Designing a minibinder against riboflavin kinase

The target is riboflavin kinase from Neoptera: MPLPHFAKGEVVQGFGRGSKELGCPTANLPMEAVNQLPDDLDTGVYYGFASVDGGEVYKMVMSIGWNPFYKNKTKSMEVHVLHEFDSDFYGKEIRIVILGYLRQEKNFNSLESLIDAIKDDINQAREKLDAANYISYKTNSYFCSS

The starting design is a 76-residue minibinder: MSAREELREFMAETVEALSEIKDPEEFFEETIRILYGNSLEAFVHFARIIEKFGLNVKEADKLIKEVVRELIKEQQ

A model of the two together, with the target as the first chain:
């Protein structure tokens, strides 16, 4: 069974520049974490929980996709933590648990359709992660920095 | 920085990575496919630029596409 899947790594920059002024809105996991993904965990949009630098555990949405620079050779893991941080967290450790699948990858030809789809993903993730069998992962020992 | 300047800074690496594509229209389409795919980083960055500079979504879409075309021209 590919899920749940636990992963951790030092947050790296994605394929665009992160915001210098408002902190990092997303966290790309390093290749070490990507290489540990189950082979049968398909690309798409997922949901779960995340903790940055041993901090509070928040809901997250993540995308597993193909690296645009190494087409069909290397997956990527992009995590959007559903919390507003005061600063970026490049170089800090993120720990996640991937709990569920929302949808396959889509191509959008307008910014409006992209925004609508991602907002819907976030809304679904928030609702699904309130279920009792998922919420218990917030206290999982994987998020303890000991 | 202006919205245009922030967008150029954010998207430059993606455009540069696709610079082996010779046909400008194919180059543009592939760049948009990557930026408007399932990139959560792109989504969050674009949403923040919209909020910071008071754009509507249609203005932002137009500006992003204009900047992509500018960056493509610079690669060629």
């Amino acid at each position: 069974m590919p899920l749940p899947h636990f992963a951790k790594g030092e947050v790296v920059q994605g394929f665009g520049r992160g915001s210098k002024e408002l902190g990092c809105p997303t966290a790309n996991l390093p290749m070490e974490a990507v290489n540990q993904l189950p082979d049968d965990l398909d690309t798409g949009v997922y949901y779960g929980f995340a903790s940055v630098d041993g901090g509070e555990v928040y809901k997250m949405v993540m995308s597993i996709g193909w690296n645009p620079f190494y087409k069909n050779k290397t997956k990527s893991m992009e995590v959007h933590v559903l919390h507003e941080f005061d600063s970026d967290f490049y170089g800090k450790e993120i720990r996640i648990v991937i709990l569920g699948y929302l949808r396959q990858e889509k191509n959008f030809n307008s910014l409006e359709s992209l925004i609508d789809a991602i907002k819907d993903d976030i809304n679904q993730a928030r609702e699904k992660l309130d279920a009792a069998n998922y919420i218990s992962y917030k206290t999982n020992s994987y998020f303890c920095s000991s | 920085m202006s919205a245009r300047e922030e967008l150029r800074e954010f998207m430059a690496e993606t455009v540069e990575a696709l610079s082996e594509i010779k046909d400008p229209e194919e180059f543009f389409e592939e760049t948009i496919r990557i930026l408007y795919g399932n990139s959560l980083e792109a989504f969050v960055h674009f949403a923040r630029i919209i909020e910071k500079f008071g754009l509507n979504v249609k203005e932002a879409d137009k500006l992003i596409k204009e900047v992509v075309r500018e960056l493509i021209k610079e690669q060629q």

All structures and changes in binding described here are computed predictions, not measurements.

What does E6→L/T14→I do in the binder's first helix? E6 sits near the like-charged target E21, and T14 only grazes target F15.

Result: The calculation favors this mutant, which becomes the template, the best design so far and the base for further edits. L6 packs against target L22, and I14 against F15 and F69. Less repulsion and more hydrophobic contact may both contribute, but their shares cannot be separated.

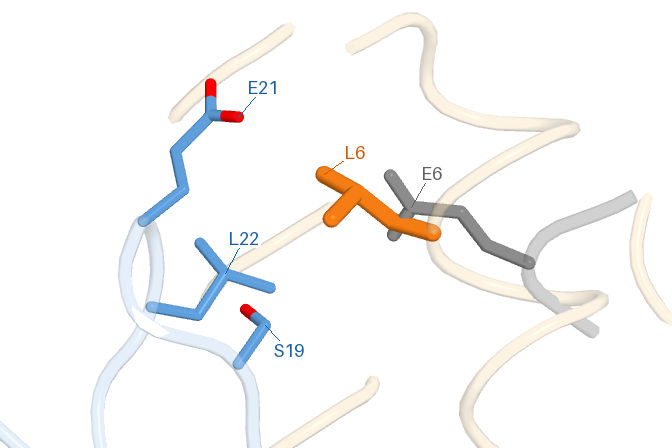
E6→L with target S19, E21 and L22, showing the old side chain in gray, the new in orange and target residues in blue. The close-ups each come from a single predicted structure, whose polar contacts are dashed; the text follows the consensus of the predictions, so the two can differ.

How does I14→F/E41→S compare? I14 touches target F15 and F69. E41, in helix 3, hydrogen-bonds to the backbone of target F15 and G16 but lies near the acidic E78.

Result: Predicted binding is about the same, so the template stays. F14 adds target G16 to its contacts, while S41 makes only a backbone hydrogen bond to E78. Added packing and reduced repulsion may offset the lost bonds.

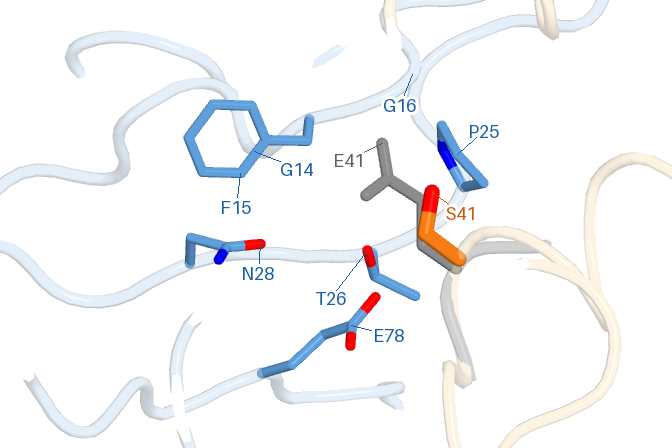
E41→S with target G14, F15, G16 and E78.

What about A47→M? This helix 3 alanine has no lasting contact with the target.

Result: The edit is expected to help and is kept. M47 reaches target I115, as binder V57 now does too. The longer nonpolar side chain probably covers a hydrophobic patch beyond alanine's reach.

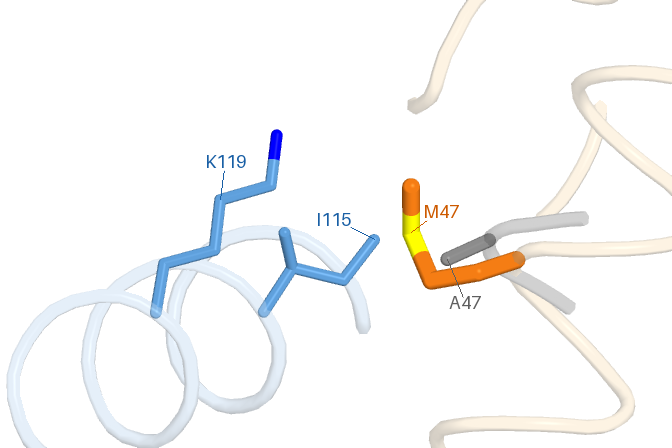
A47→M with target I115 and K119.

Does A60→S matter? A60, in helix 4, just brushes target L111.

Result: The calculation sees little difference, and the template stands. Serine is equally marginal to the interface, which may explain the indifference.

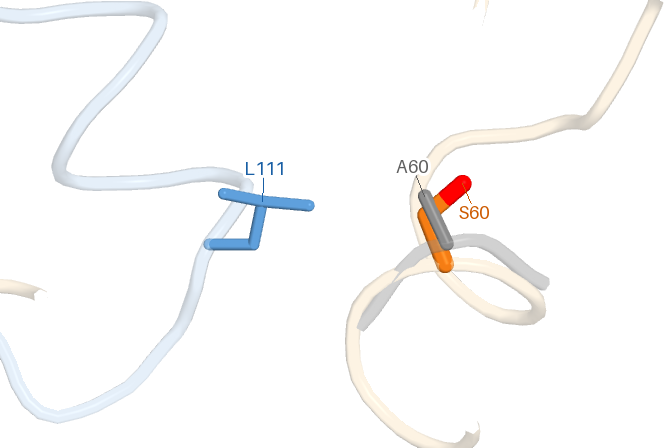
A60→S with target L111.

What happens with R33→Y in helix 2, where the arginine scarcely meets target N107?

Result: It is strongly disfavored by the calculation and dropped. Y33 lies along target F108 through L111, but binder Y36 loses its packing against S110 and L111. The new ring seems to compete with the existing one for this surface.

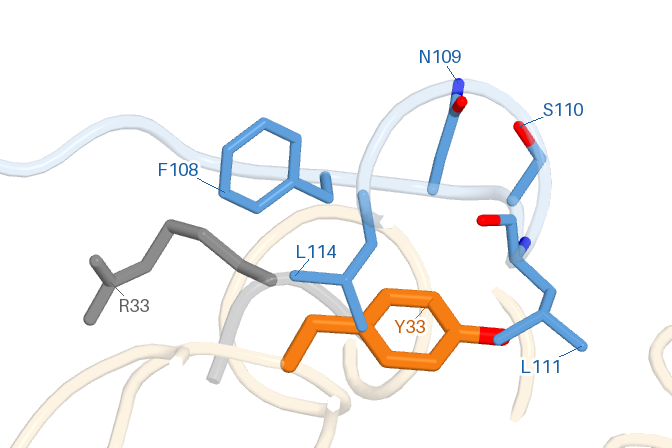
R33→Y with target F108 through L111, the old binder overlaid on the new pose.

And M1→L, at the binder's tip? M1 hydrogen-bonds through its backbone to target E21.

Result: No real change is predicted, so M1 remains. Leucine makes the same bond, which needs no particular side chain.

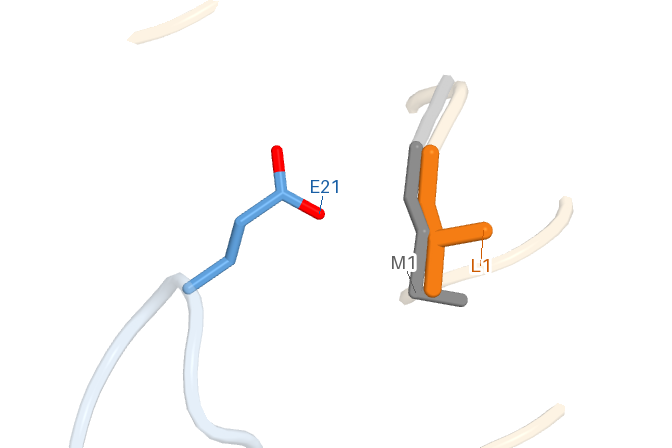
M1→L with target E21.

How does E13→S/L35→K fare? E13, in helix 1, forms a salt bridge with target R17, and L35, in helix 2, rests on target F15.

Result: The pair is expected to hurt badly and is discarded. S13 bonds to the backbone of target F15, K35 touches P68 instead, and binder Y36 again loses packing. Giving up the salt bridge, the hydrophobic contact or both could be responsible.

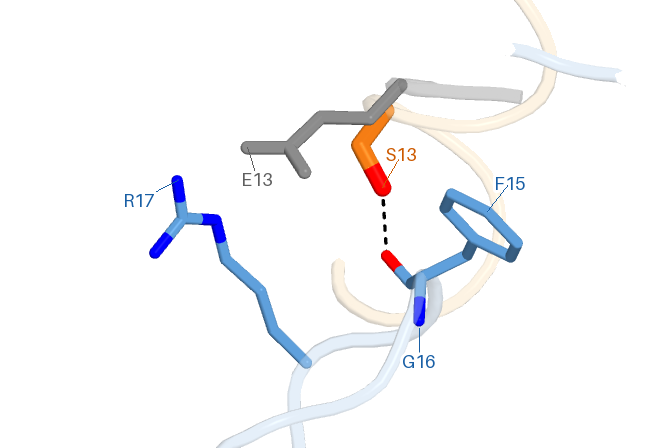
E13→S with target F15, G16 and R17.

What follows from F10→T? The helix 1 phenylalanine lies against target F15 and G16.

Result: The calculation disfavors it, and F10 stays. T10 touches only target G18, and binder M1 loses its hydrogen bond. A small polar side chain probably covers this loop less well than a ring.

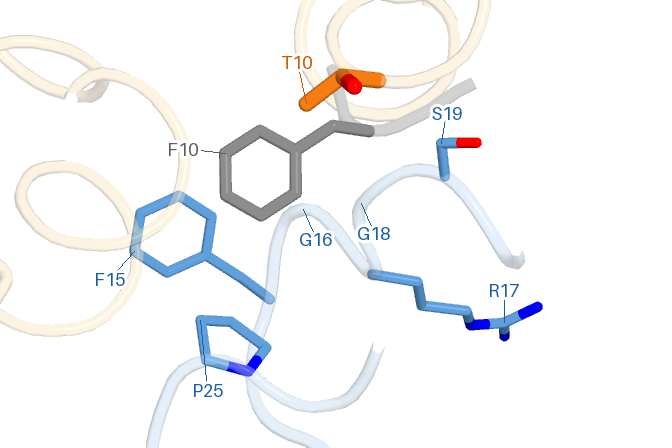
F10→T with target F15, G16 and G18.

What of F27→R/E41→R/N56→T? Neither F27, in helix 2, nor N56, in a loop, regularly touches the target. E41 holds the target's G14–G16 loop, close to E78.

Result: The mutant is computed to be roughly neutral and is not adopted. R41 keeps the loop hydrogen bonds, removes the like-charge pairing and bonds to target Y90. These contacts do not explain the lack of gain.

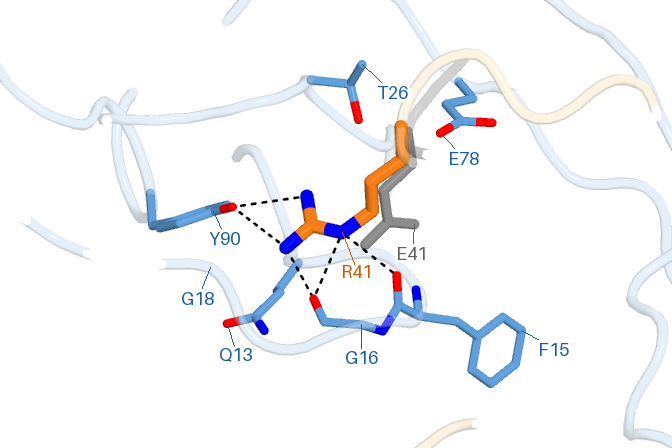
E41→R with target F15, G16, E78 and Y90.

What does Y36→S do? Y36, in helix 2, lies against target S110 and L111 and shares a backbone hydrogen bond with F108.

Result: This edit is expected to hurt greatly, so it is left out. S36 touches target N107 and bonds to the F108 backbone, while binder N38 loses its contacts with target S63, R103 and E105. The ring likely anchors this stretch of the binder.

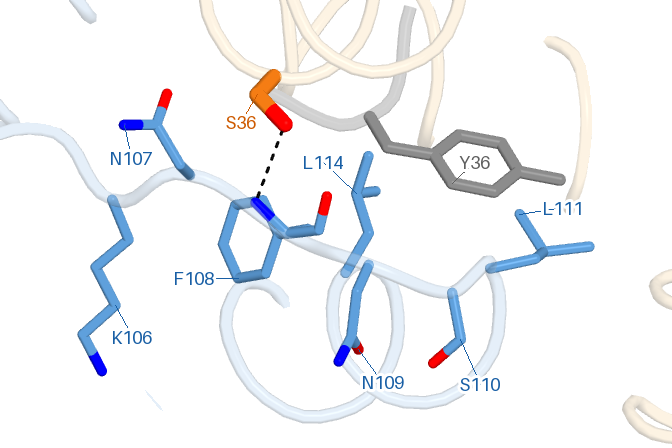
Y36→S with target N107, F108, S110 and L111.

How about R33→K, given the arginine's faint contact with target N107?

Result: The calculation has no clear preference, and R33 is retained. Lysine grazes the same residue. A flexible cation appears to be tolerated here because, unlike tyrosine, it leaves binder Y36 undisturbed.

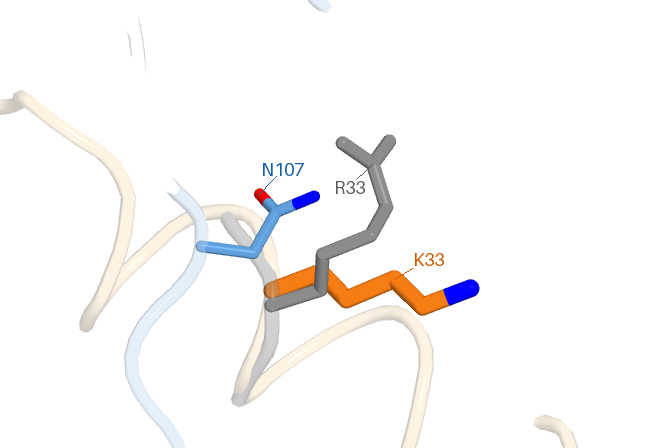
R33→K with target N107.

What comes of L40→S/E41→W in helix 3? L40 nestles among target V61, M62, S63, E78, H80 and I118, while E41 bonds to the backbone of target F15 and G16.

Result: The mutant is disfavored by the calculation and set aside. The binder shifts, and both new residues merely skim target E78. Lost packing and lost hydrogen bonds are both plausible causes.

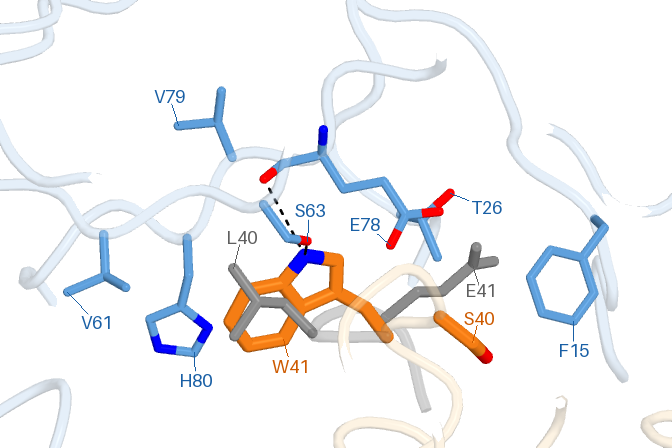
L40→S/E41→W with target F15, V61, E78 and H80.

How does S39→E/E41→R/N56→T turn out? S39, in helix 3, touches target F15 and hydrogen-bonds to E78. E41 holds the target's G14–G16 loop, and binder N56 has no regular partner.

Result: The calculation favors it, and all three edits enter the template. E39 forms a salt bridge with target R103, bonds to the K106 backbone and touches F108 and L114, while binder N38 gives up its hold on R103. R41 keeps the loop bonds and adds others to target T26 and Y90. The earlier neutral mutant with R41 and T56 suggests that E39 matters, but it also carried F27→R, so the credit is uncertain.

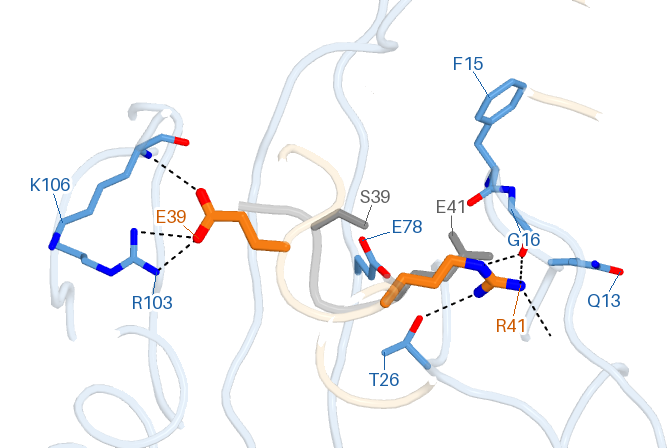
S39→E/E41→R with target F15, T26, E78, R103 and K106.

What does the added hydroxyl of F46→Y do? F46, in helix 3, rests against target L111.

Result: The calculation strongly disfavors the edit, and F46 stays. Y46 touches target L111 and L114, while binder E39 loses contact with L114. Placing a polar group among leucines may be costly, though the contacts hardly explain so large an effect.

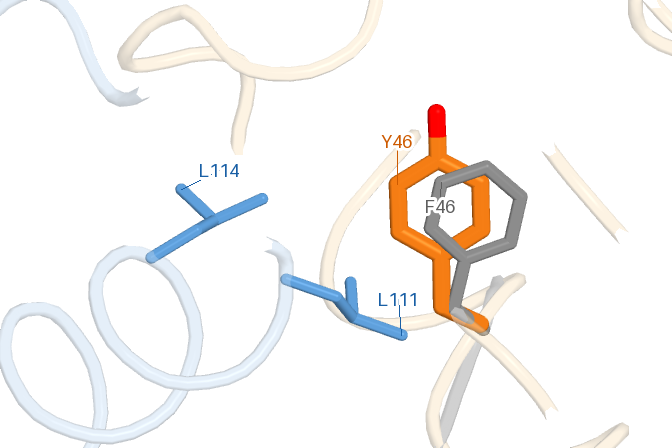
F46→Y with target L111 and L114.

And L40→K? The leucine currently sits against target V61, M62, S63 and I118.

Result: Lysine is expected to hurt and is not kept. It gains a salt bridge with target D121 and a hydrogen bond to S63, but approaches the positive R103. That repulsion and the cost of burying a charge probably outweigh the new bonds.

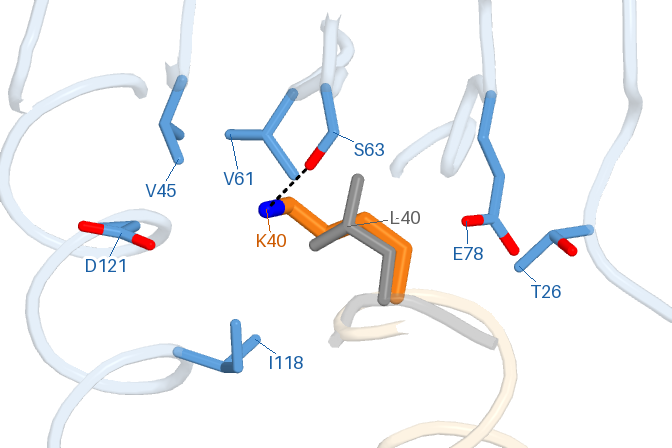
L40→K with target V61, S63, I118 and D121.

What is the effect of R33→K/F43→L? R33 skims target N107, and F43, in helix 3, spans target I115, I118, K119 and I122.

Result: Heavily disfavored by the calculation, the pair is dropped. K33 touches target N107, and L43 gains L114 but no longer reaches K119 or I122. Since R33→K alone is neutral on the previous template, losing the ring is the likelier cause.

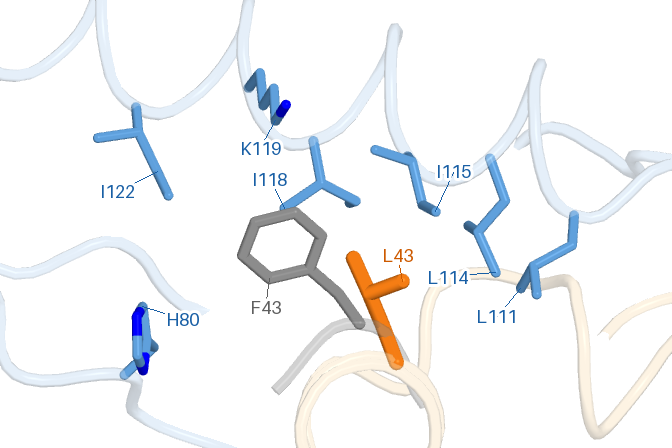
F43→L with target L114, I115, I118, K119 and I122.

Where does E39→G/R41→S/F43→Y lead? E39 pairs with target R103, R41 bonds to target F15, G16, T26 and Y90, and F43 covers the target helix from I115 to I122.

Result: The combination is expected to hurt, leaving the template unchanged. Y43 keeps the ring's contacts, but G39 hardly touches the target and S41 retains only a backbone bond to target E78. The missing polar network is a likely cause, although the new hydroxyl may contribute.

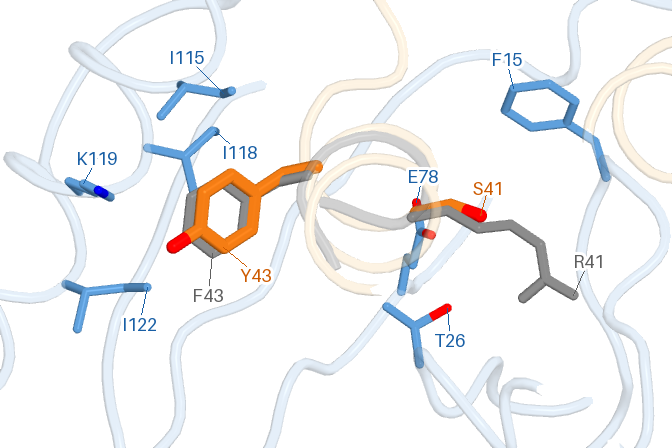
R41→S/F43→Y with target T26, E78, I115 and I122.

What happens with E9→L/I49→K? E9, in helix 1, hydrogen-bonds to target S19, and I49, in helix 3, leans on target L22.

Result: The calculation disfavors this mutant by a wide margin, and it is rejected. Both new residues touch target L22, K49 also meets G23, and the binder shifts, rearranging its helix 1 contacts. The lost hydrogen bond or the new charge beside a leucine could be to blame.

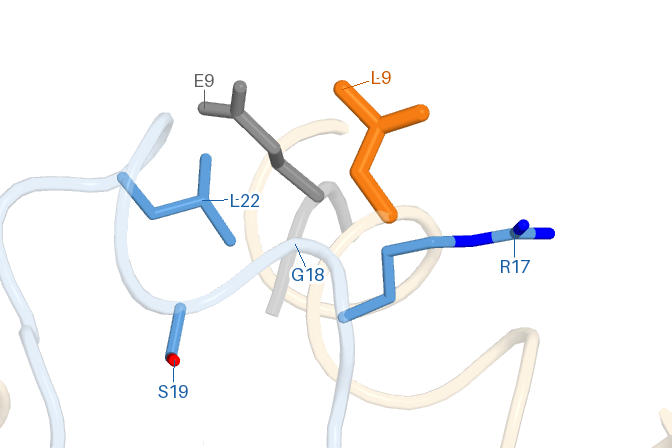
E9→L with target S19 and L22.

The best design overall carries E6→L/T14→I/S39→E/E41→R/A47→M/N56→T. The calculation strongly favors it over the start and predicts its interface with confidence.

Its sequence is: MSARELLREFMAEIVEALSEIKDPEEFFEETIRILYGNELRAFVHFMRIIEKFGLTVKEADKLIKEVVRELIKEQQ

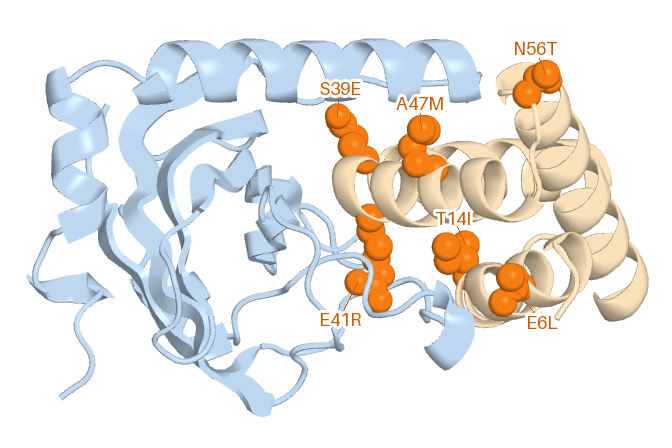
The final complex, with the target pale blue, the binder pale orange and side chains that differ from the start as orange spheres.

Against this target, the predictions favor large hydrophobic side chains along its L111–I122 helix: Y36, F43, F46 and M47 on the binder, with L40 tucked between target V61 and I118. They also favor nonpolar cover for target F15, G16 and L22, supplied by binder F10 and the jointly introduced L6 and I14. The preferred polar arrangement combines an acid at binder position 39, facing target R103, with an arginine at 41 that bonds to the target's loop backbone, T26 and Y90.

The predictions argue against shrinking binder F10, Y36 or, probably, F43, and against a lysine at 40, a hydroxyl on the ring at 46 or a competing ring at 33. Conservative edits at the fringe, at binder positions 1, 33 and 60, are expected to change little.